User: The target is the urease accessory protein UreE.

Target sequence: MLLIEHRYDGPDETTKTLTLSFDQRTKSRLRTQLDSGEAVGLFLPRGTILRGGQRLLADDGGVVEVCSAIESLLEARCDNLLDLTRAAYHLGNRHVAVQVGSDTRGGWLRIAADHVLQEMLEGLGCAVEAIDAPFEPEAGAYAGGHHHHHADSPERRGPRIHEYRHNA

Starting binder sequence: GRKEKLKRKIIKLYKIVKRAVASGKKPEKLKREIVRQHKKIFMEMIDDFPDDEELFRYVQKLMRVYSKYMAL

Predicted starting complex, target first:
């Protein structure tokens, strides 16, 4: 059983890999297995979101690289920017984790596969395709450069003191 | 209950590590025991109390003194 408490920014080579879904990568405290099958416990700073390519230091001195698991996603594309913008707005309003991107065919949105959300996106005028790919949703505005406020969400949030955000 | 037992383990280890830091010495037998107890506490936190803020405040204090001890 290995314990991981720290990210690793040093020069040593990766010796171990840990493949996790996005949901797992949002768990700052998680018991799981390295790709080798070796058991590992993560105890990282609260609110940590792990991304593919990030590295961690195990208590045996090993350098563990995080890999984003291949997940079942929906990819939405729209004929014009306004429709894509509306789709992104409605996904964000529902607190859906959304990966945004573009290529030579234009902009796209990716979400975890969900038949209700597929119907919504199609109703907004987007073409939706099922794909299998790594999932790296957009970070919340707070995560990289905005001040964290402990300003609570509306009264409807439960009694949790330090709620983590889906999109962060 | 189980939460109070874990809290007592955290406090007990904190005091042991704090005294060890004050001594400035890191004898191998003591170091092995501290490392073993530290890992056991953190696994119990992960398994049973991953979101408990009260226990986390105690664990943070332990983390700080443990880091000092390991740097000796």
């Amino acid at each position: 059983m290995l314990l991981i408490e720290h990210r690793y920014d040093g020069p040593d080579e990766t010796t171990k890999t840990l493949t996790l879904s996005f949901d797992q990568r949002t768990k700052s405290r998680l018991r799981t297995q390295l790709d080798s099958g070796e058991a590992v416990g993560l105890f990282l700073p609260r609110g940590t979101i792990l991304r593919g390519g990030q590295r961690l230091l195990a208590d045996d001195g090993g350098v563990v690289e995080v890999c984003s698991a291949i997940e079942s996603l929906l990819e939405a594309r729209c004929d014009n920017l306004l429709d894509l913008t509306r789709a992104a707005y409605h996904l964000g309003n529902r607190h859906v984790a959304v990966q945004v991107g573009s290529d030579t065919r234009g902009g796209w949105l990716r979400i975890a596969a969900d038949h209700v959300l597929q119907e919504m996106l199609e109703g907004l005028g987007c073409a939706v395709e099922a794909i299998d790919a790594p999932f790296e949703p957009e970070a919340g505005a707070y995560a990289g450069g905005h001040h964290h406020h402990h300003a609570d969400s509306p009264e409807r949030r439960g009694p949790r003191i330090h709620e983590y955000r889906h999109n962060a | 209950g189980r939460k109070e037992k874990l809290k007592r383990k955290i406090i007990k280890l904190y005091k042991i590590v704090k005294r060890a830091v004050a001594s400035g010495k890191k004898p191998e037998k003591l170091k092995r025991e501290i490392v073993r107890q530290h890992k056991k506490i953190f696994m119990e936190m992960i398994d049973d109390f991953p979101d408990d803020e009260e226990l986390f405040r105690y664990v943070q204090k332990l983390m700080r003194v443990y880091s000092k001890y390991m740097a000796l």

Reply: All structures and binding outcomes here are computed predictions, not experimental measurements.

User: The binder's Phe42 rests against the target's Leu3, Glu5 and Phe43, and its Met45 against that same Phe43. Does F42D+M45Q weaken the predicted hold on the target?

Reply: Yes, the predicted hold is greatly reduced. The variant has no reliable bound arrangement, so its contacts are unknown. Making two hydrophobic side chains polar probably removes useful packing, and the aspartate may repel the target's Glu5.

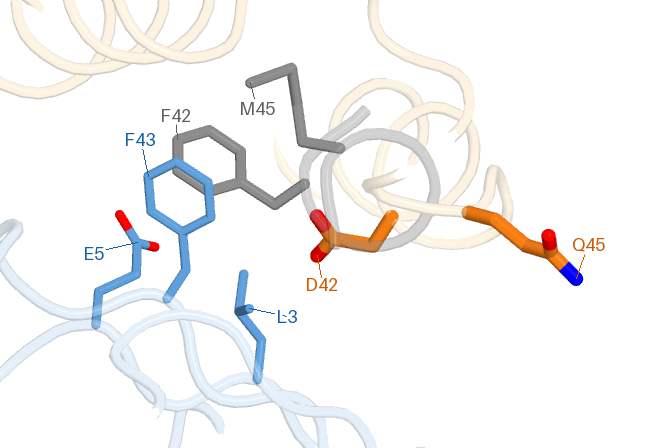
F42D+M45Q laid onto the earlier pose, with old side chains gray, new ones orange, and target residues Leu3, Glu5 and Phe43 blue. These views use one predicted model apiece and draw its polar contacts as dashes; the text follows the consensus of the predictions, so the two can differ.

User: In the binder's third helix, Phe56 touches the target's Arg29, and both it and Val59 touch the target's Phe43. Is F56D+V59I predicted to be better, worse or tied?

Reply: Far better in the predictions, making it the best design so far. Asp56 forms a salt bridge with Arg29 and Ile59 stays against Phe43, although the binder's Glu53 loses its bridge to the target's Arg46. Charge pairing and a slightly larger hydrophobic side chain could both contribute.

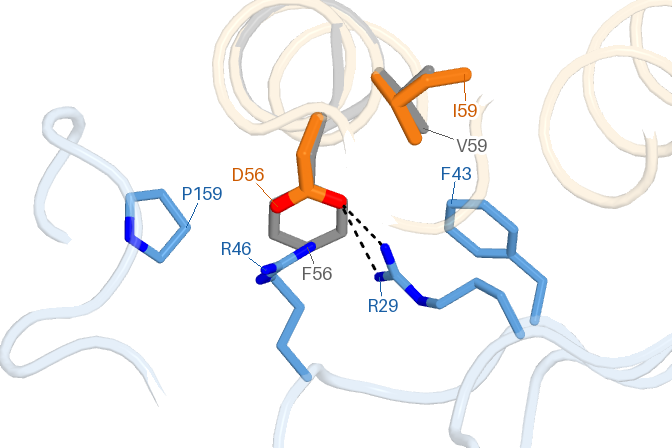
F56D+V59I, with the old binder laid onto the new pose, beside target Arg29, Phe43 and Arg46.

User: The binder's loop residue Asp51 grazes the target's Arg46, while Ile59 meets the target's Phe43. Which way, if any, does D51S+I59W move predicted binding?

Reply: Predicted binding falls steeply. Ser51 makes no stable contact, and Trp59 still touches Phe43, but the binder shifts, and its Lys39 trades the target's Met1 and Asp59 for Glu5 and Phe43. The bulky tryptophan may force that rearrangement.

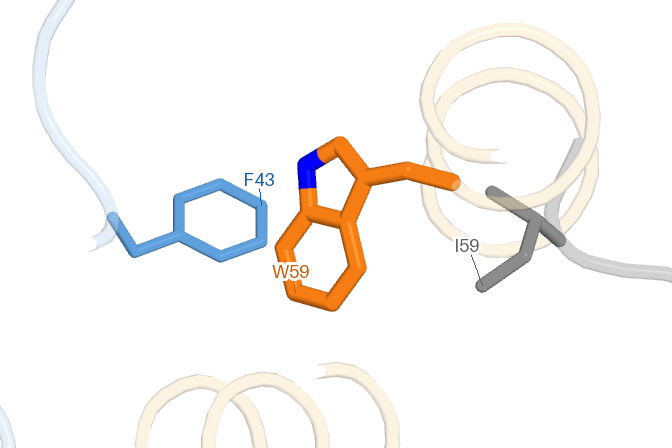
I59W, with the old binder laid onto the new pose, beside target Phe43.

User: The binder's Gly1 has no lasting target contact, whereas Phe42, in its second helix, lies on the target's Leu3, Glu5 and Phe43. Is predicted binding diminished by G1S+F42Q?

Reply: No, it is predicted to be enhanced, and this becomes the best design so far. Ser1 remains unengaged. Gln42 keeps Leu3 and Phe43 and hydrogen-bonds to Glu5, while the binder's His38 loses its own bond there. Glutamine plausibly suits this partly polar patch, though the two mutations are not separated.

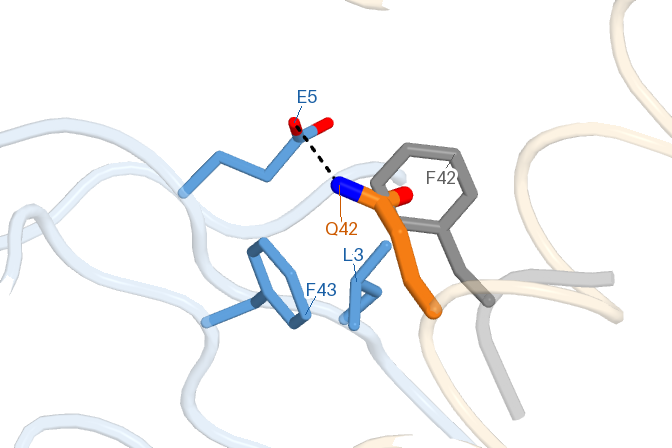
F42Q beside target Leu3, Glu5 and Phe43.

User: The binder's Ile46, also in the second helix, nestles among the target's strand residues Leu30, Arg31, Gly41, Leu42 and Phe43. The binder's Met63 touches Phe43 too. Does I46V+M63A loosen the modelled hold?

Reply: Yes, the modelled hold is much weaker. Val46 picks up the target's Arg29 but loses Gly41 and Leu42, and Ala63 makes no consistent contact. Shortening both side chains probably leaves gaps.

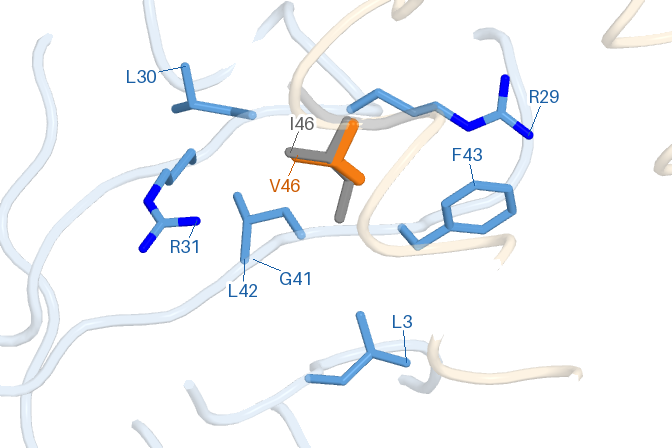
I46V among target Arg29, Leu30, Arg31, Gly41, Leu42 and Phe43.

User: The binder's His38 only brushes the target's Glu5, while Asp56 pairs with the target's Arg29 and touches its Arg46. How does H38Y+D56E rate: better, worse or tie?

Reply: A predicted tie, so neither mutation is kept. Tyr38 touches the target's Leu3 and hydrogen-bonds to Glu5, and Glu56 forms salt bridges with both arginines. The contacts do not explain why these additions bring no gain.

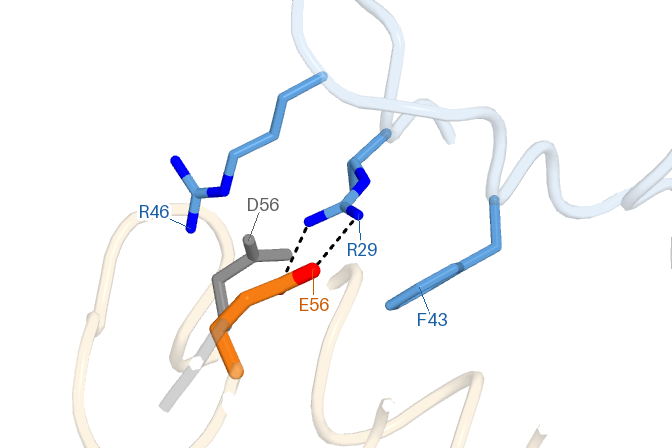
D56E beside target Arg29, Phe43 and Arg46.

User: The binder's Gln42 bonds to the target's Glu5 and touches its Leu3 and Phe43, sharing that ring with the binder's Ile59. In what direction, if any, does Q42D+I59L take predicted binding?

Reply: Sharply downward, by prediction. Both new residues touch Phe43, but Asp42 puts a negative charge near Glu5 in place of the hydrogen bond. Repulsion is a likely cause, and leucine's different branching may add to it.

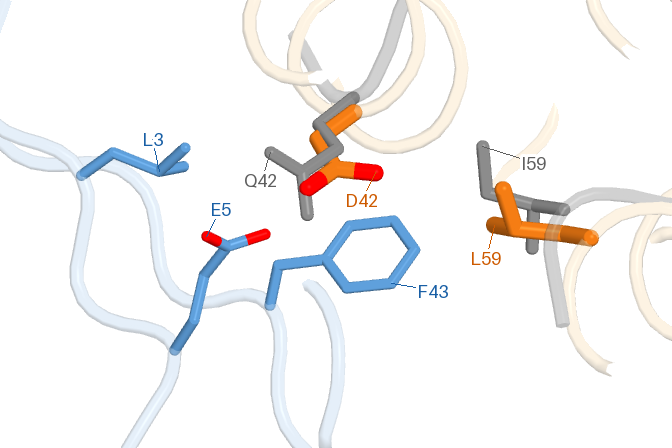
Q42D+I59L beside target Leu3, Glu5 and Phe43.

User: The binder's Ile46 contacts the target's Leu30, Arg31 and Gly41 through Phe43. Does I46K diminish computed binding?

Reply: Yes, computed binding is greatly diminished, and no dependable pose emerges. This single mutation suggests that the site tolerates a charged lysine poorly, perhaps because it would be partly buried near the positive Arg31.

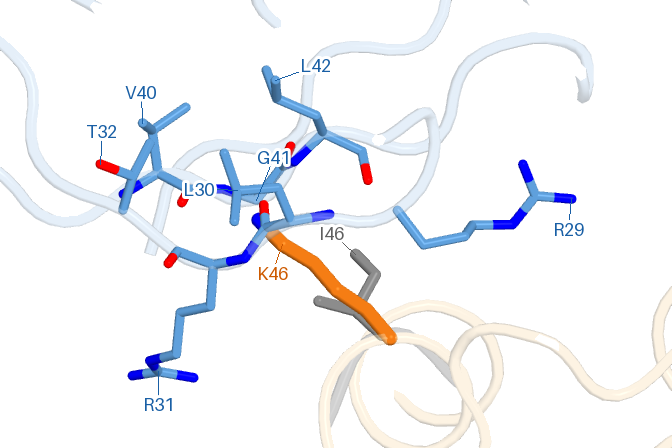
I46K laid onto the earlier pose among target Arg29, Leu30, Arg31, Gly41 and Leu42.

User: With the binder's Ile46 on those same strands and its Ile59 on the target's Phe43, does I46V+I59W reduce the expected hold?

Reply: Yes, the expected hold is far weaker. Val46 again misses the target's Gly41 and Leu42. Trp59 touches Phe43, but the binder's Met63 no longer does. Extra bulk at one position apparently cannot replace close fit at another.

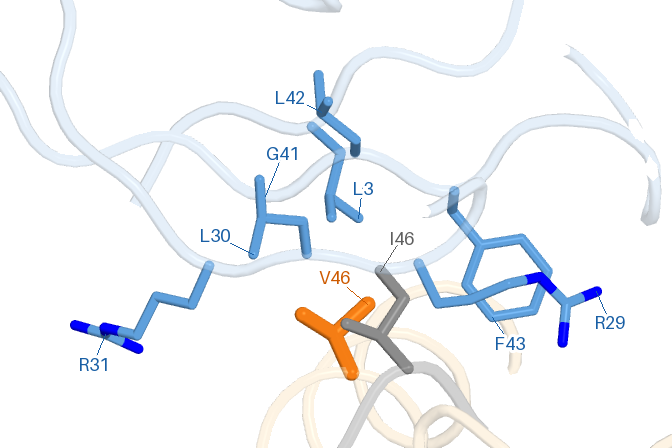
I46V with target Leu30, Arg31, Gly41, Leu42 and Phe43.

User: The binder's Lys39 hydrogen-bonds to the backbone of the target's Met1, touches its Leu3 and forms a salt bridge with its Asp59. The binder's Ile59 meets the target's Phe43. Is K39R+I59V better, worse or level?

Reply: It is predicted to be far worse. Arg39 and Val59 keep all those partners, so the contacts offer no explanation. Valine may cover Phe43 less fully, or arginine may fit less well.

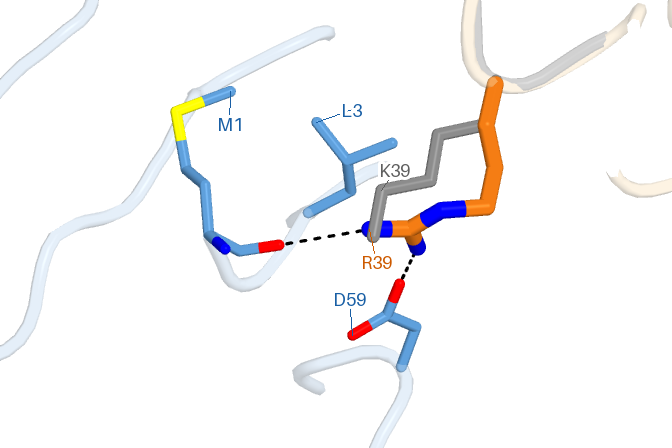
K39R, with the old binder laid onto the new pose, beside target Met1, Leu3 and Asp59.

User: The binder's His38, in the second helix, hardly reaches the target's Glu5. Where, if anywhere, does H38K move predicted binding?

Reply: Predicted binding moves upward, and this is now the best design so far. Lys38 forms a salt bridge with Glu5, although the binder's Met63 leaves the target's Phe43. Lysine is longer and more reliably positive than histidine, which probably explains the gain.

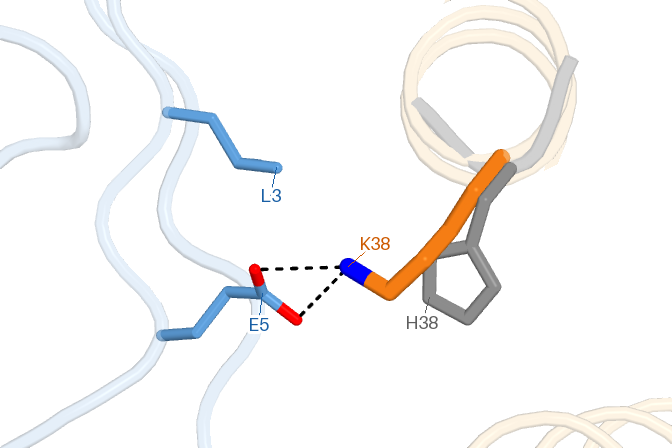
H38K beside target Leu3 and Glu5.

User: The binder's Ile46 now spans the target's Arg29 through Arg31 and Gly41 through Phe43, while Asp56 pairs with Arg29 and touches the target's Arg46. Is modelled binding diminished with I46T+D56E?

Reply: Yes, modelled binding is diminished. Glu56 preserves the aspartate's contacts, but Thr46 reaches only Arg29 and Leu30. The smaller, more polar threonine is therefore the likelier cause.

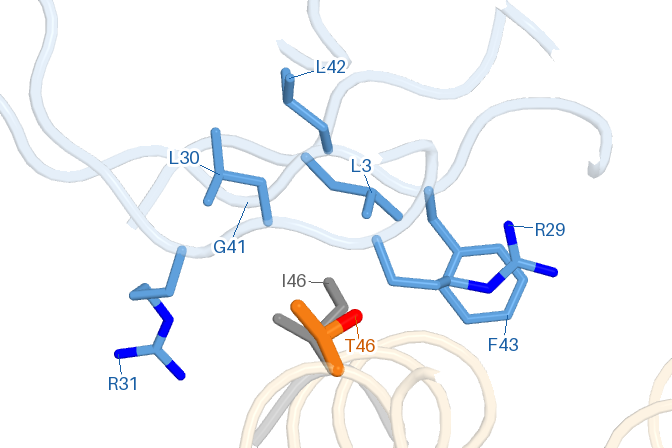
I46T among target Arg29, Leu30, Arg31, Gly41, Leu42 and Phe43.

User: The binder's Gln42 bonds to the target's Glu5 and touches its Phe43, and Ile46 covers both strand segments. Does Q42Y+I46M weaken the predicted grip?

Reply: Yes, the predicted grip is much weaker. Tyr42 keeps those contacts and adds the target's Leu3, but Met46 loses the target's Arg31, Leu42 and Phe43, and the binder shifts. Shape, as well as hydrophobicity, seems to matter at position 46, though tyrosine may share responsibility.

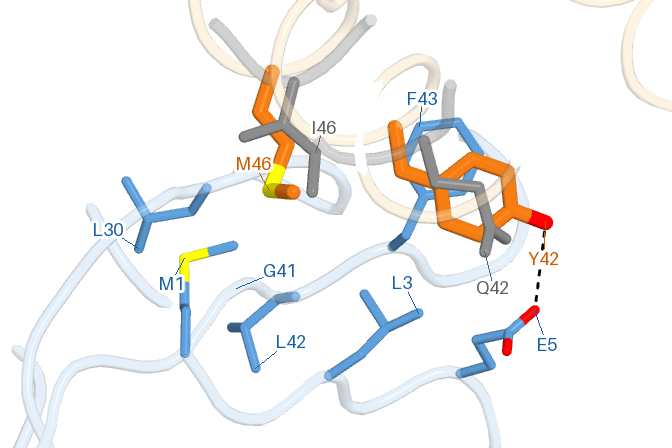
Q42Y+I46M beside target Leu3, Glu5, Leu30, Gly41, Leu42 and Phe43.

User: The binder's Lys38 pairs with the target's Glu5, and Asp51 makes a backbone hydrogen bond to the target's Arg46. Is K38H+D51Y better, worse or a tie?

Reply: Far worse, as predicted. His38 offers Glu5 a hydrogen bond instead of a salt bridge, and Tyr51 only skims the target's Lys27, Ser28, Arg29 and Arg46. Undoing the favorable lysine probably hurts, and losing the loop's bond may compound it.

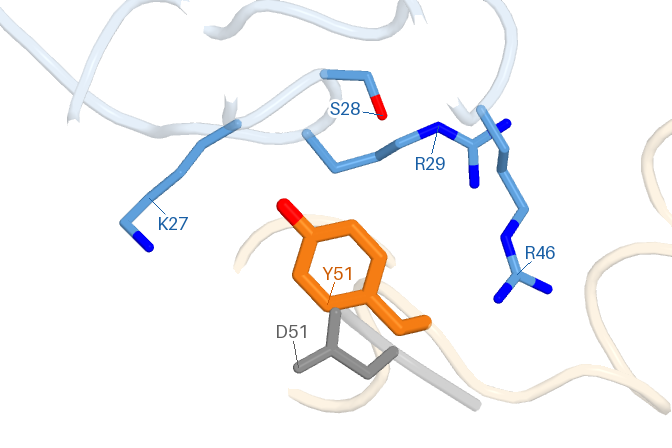
D51Y beside target Lys27, Ser28, Arg29 and Arg46.

User: The binder's Gln42 engages the target's Glu5 and Phe43, and Asp56 the target's Arg29 and Arg46. Which way, if any, does Q42Y+D56Q send computed binding?

Reply: Computed binding goes down. Tyr42 lies against the target's Leu3, Glu5 and Phe43 without a hydrogen bond. Gln56 still touches Arg46 but replaces the Arg29 salt bridge with a hydrogen bond. Weaker polar pairing at either site could account for the decline.

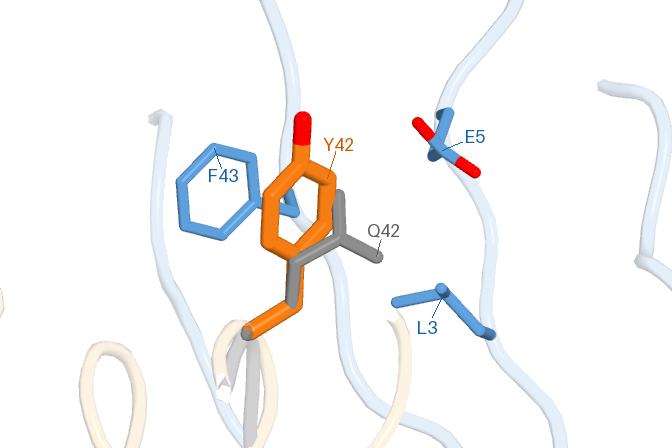
Q42Y beside target Leu3, Glu5 and Phe43.

User: The binder's Lys38 bridges to the target's Glu5, and Met45 leans on the target's Phe43. Does K38N+M45V diminish expected binding?

Reply: Yes, expected binding is severely diminished. Asn38 scarcely reaches Glu5, while Val45 retains Phe43. The missing salt bridge is a likely cause, and valine's lower preference for helices may contribute.

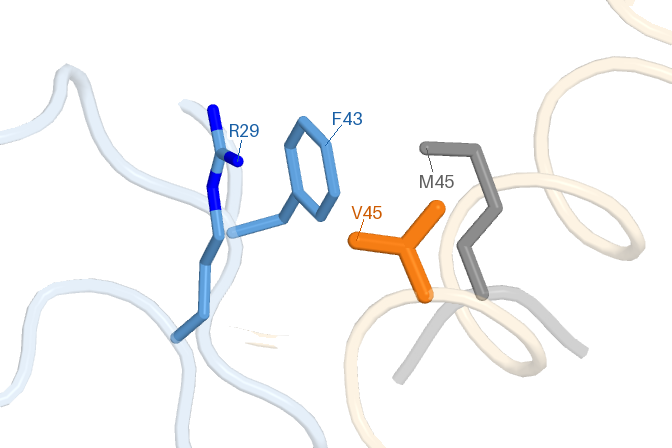
M45V beside target Arg29 and Phe43.

User: The binder's Ile46 sits across the target's Arg29 through Arg31 and Gly41 through Phe43, while Met63 just grazes the target's Glu5. Does I46R+M63Y reduce the modelled hold?

Reply: Yes, the modelled hold drops greatly. The new arginine loses Leu42 and Phe43 and lies near the like-charged Arg31. Tyr63 reaches Phe43, but the binder's Ile59 loses it. Repulsion and disrupted packing probably combine.

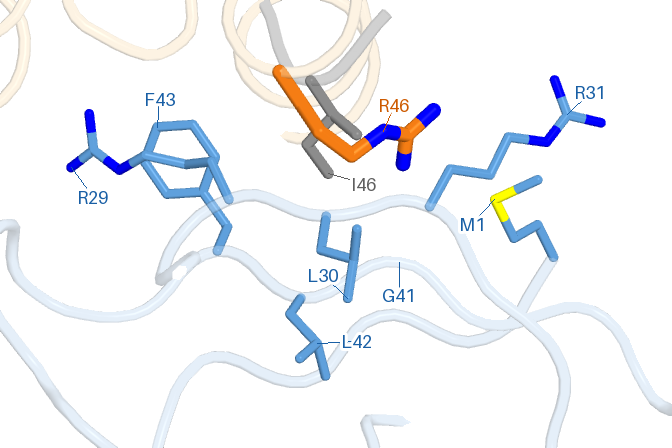
I46R among target Arg29, Leu30, Arg31, Gly41, Leu42 and Phe43.

User: The binder's Gln42 hydrogen-bonds to the target's Glu5 and touches its Phe43. Is Q42M better, worse or tied?

Reply: About tied in the predictions, so glutamine stays. Met42 lies against the target's Leu3, Glu5 and Phe43. Added packing may offset the lost hydrogen bond, which appears dispensable.

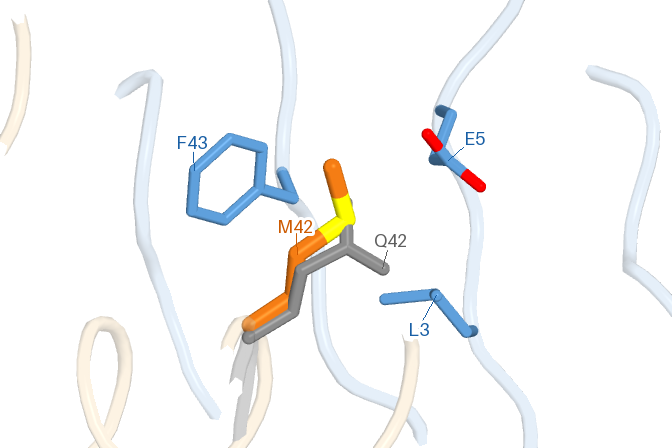
Q42M beside target Leu3, Glu5 and Phe43.

User: Which design is best overall, and what does this target want from a binder?

Reply: The best carries G1S+H38K+F42Q+F56D+V59I and is predicted to bind far better than the start, with a confidently modelled interface.

Its sequence is: SRKEKLKRKIIKLYKIVKRAVASGKKPEKLKREIVRQKKKIQMEMIDDFPDDEELDRYIQKLMRVYSKYMAL

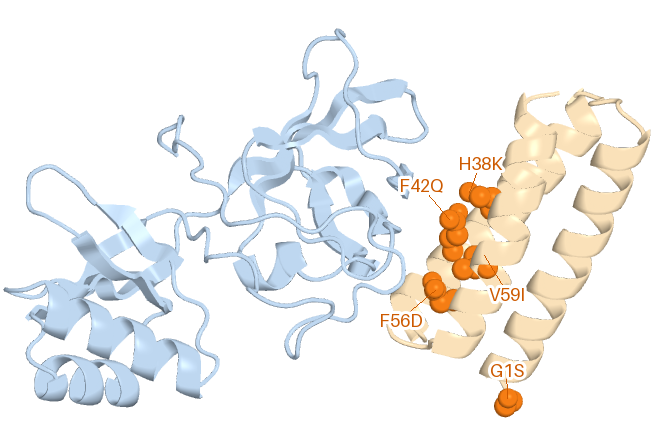
The whole final complex, with the target pale blue, the binder pale orange, and side chains that differ from the start as orange spheres.

The predictions favor a hydrophobic center edged by complementary charges. The binder's Ile46 spans the target's strands and joins Met45 and Ile59 around the target's Phe43, while the binder's Met43 covers the target's Met1 and Leu3. Binder position 42 accepts glutamine or methionine, both flexible and uncharged.

At the edges, they favor lysines at binder positions 38 and 39, facing the target's Glu5 and Asp59, and acidic residues at 47 and 56, facing its Arg31 and Arg29. Of these, only Lys38 has its benefit isolated, and Asp47 is supported by contacts alone.

They argue against replacing the binder's Ile46, especially with a positive charge. Variants with aspartate or tyrosine at 42, tryptophan at 59, or a replacement for Asp51 are also predicted to fare poorly, although each carries a second mutation.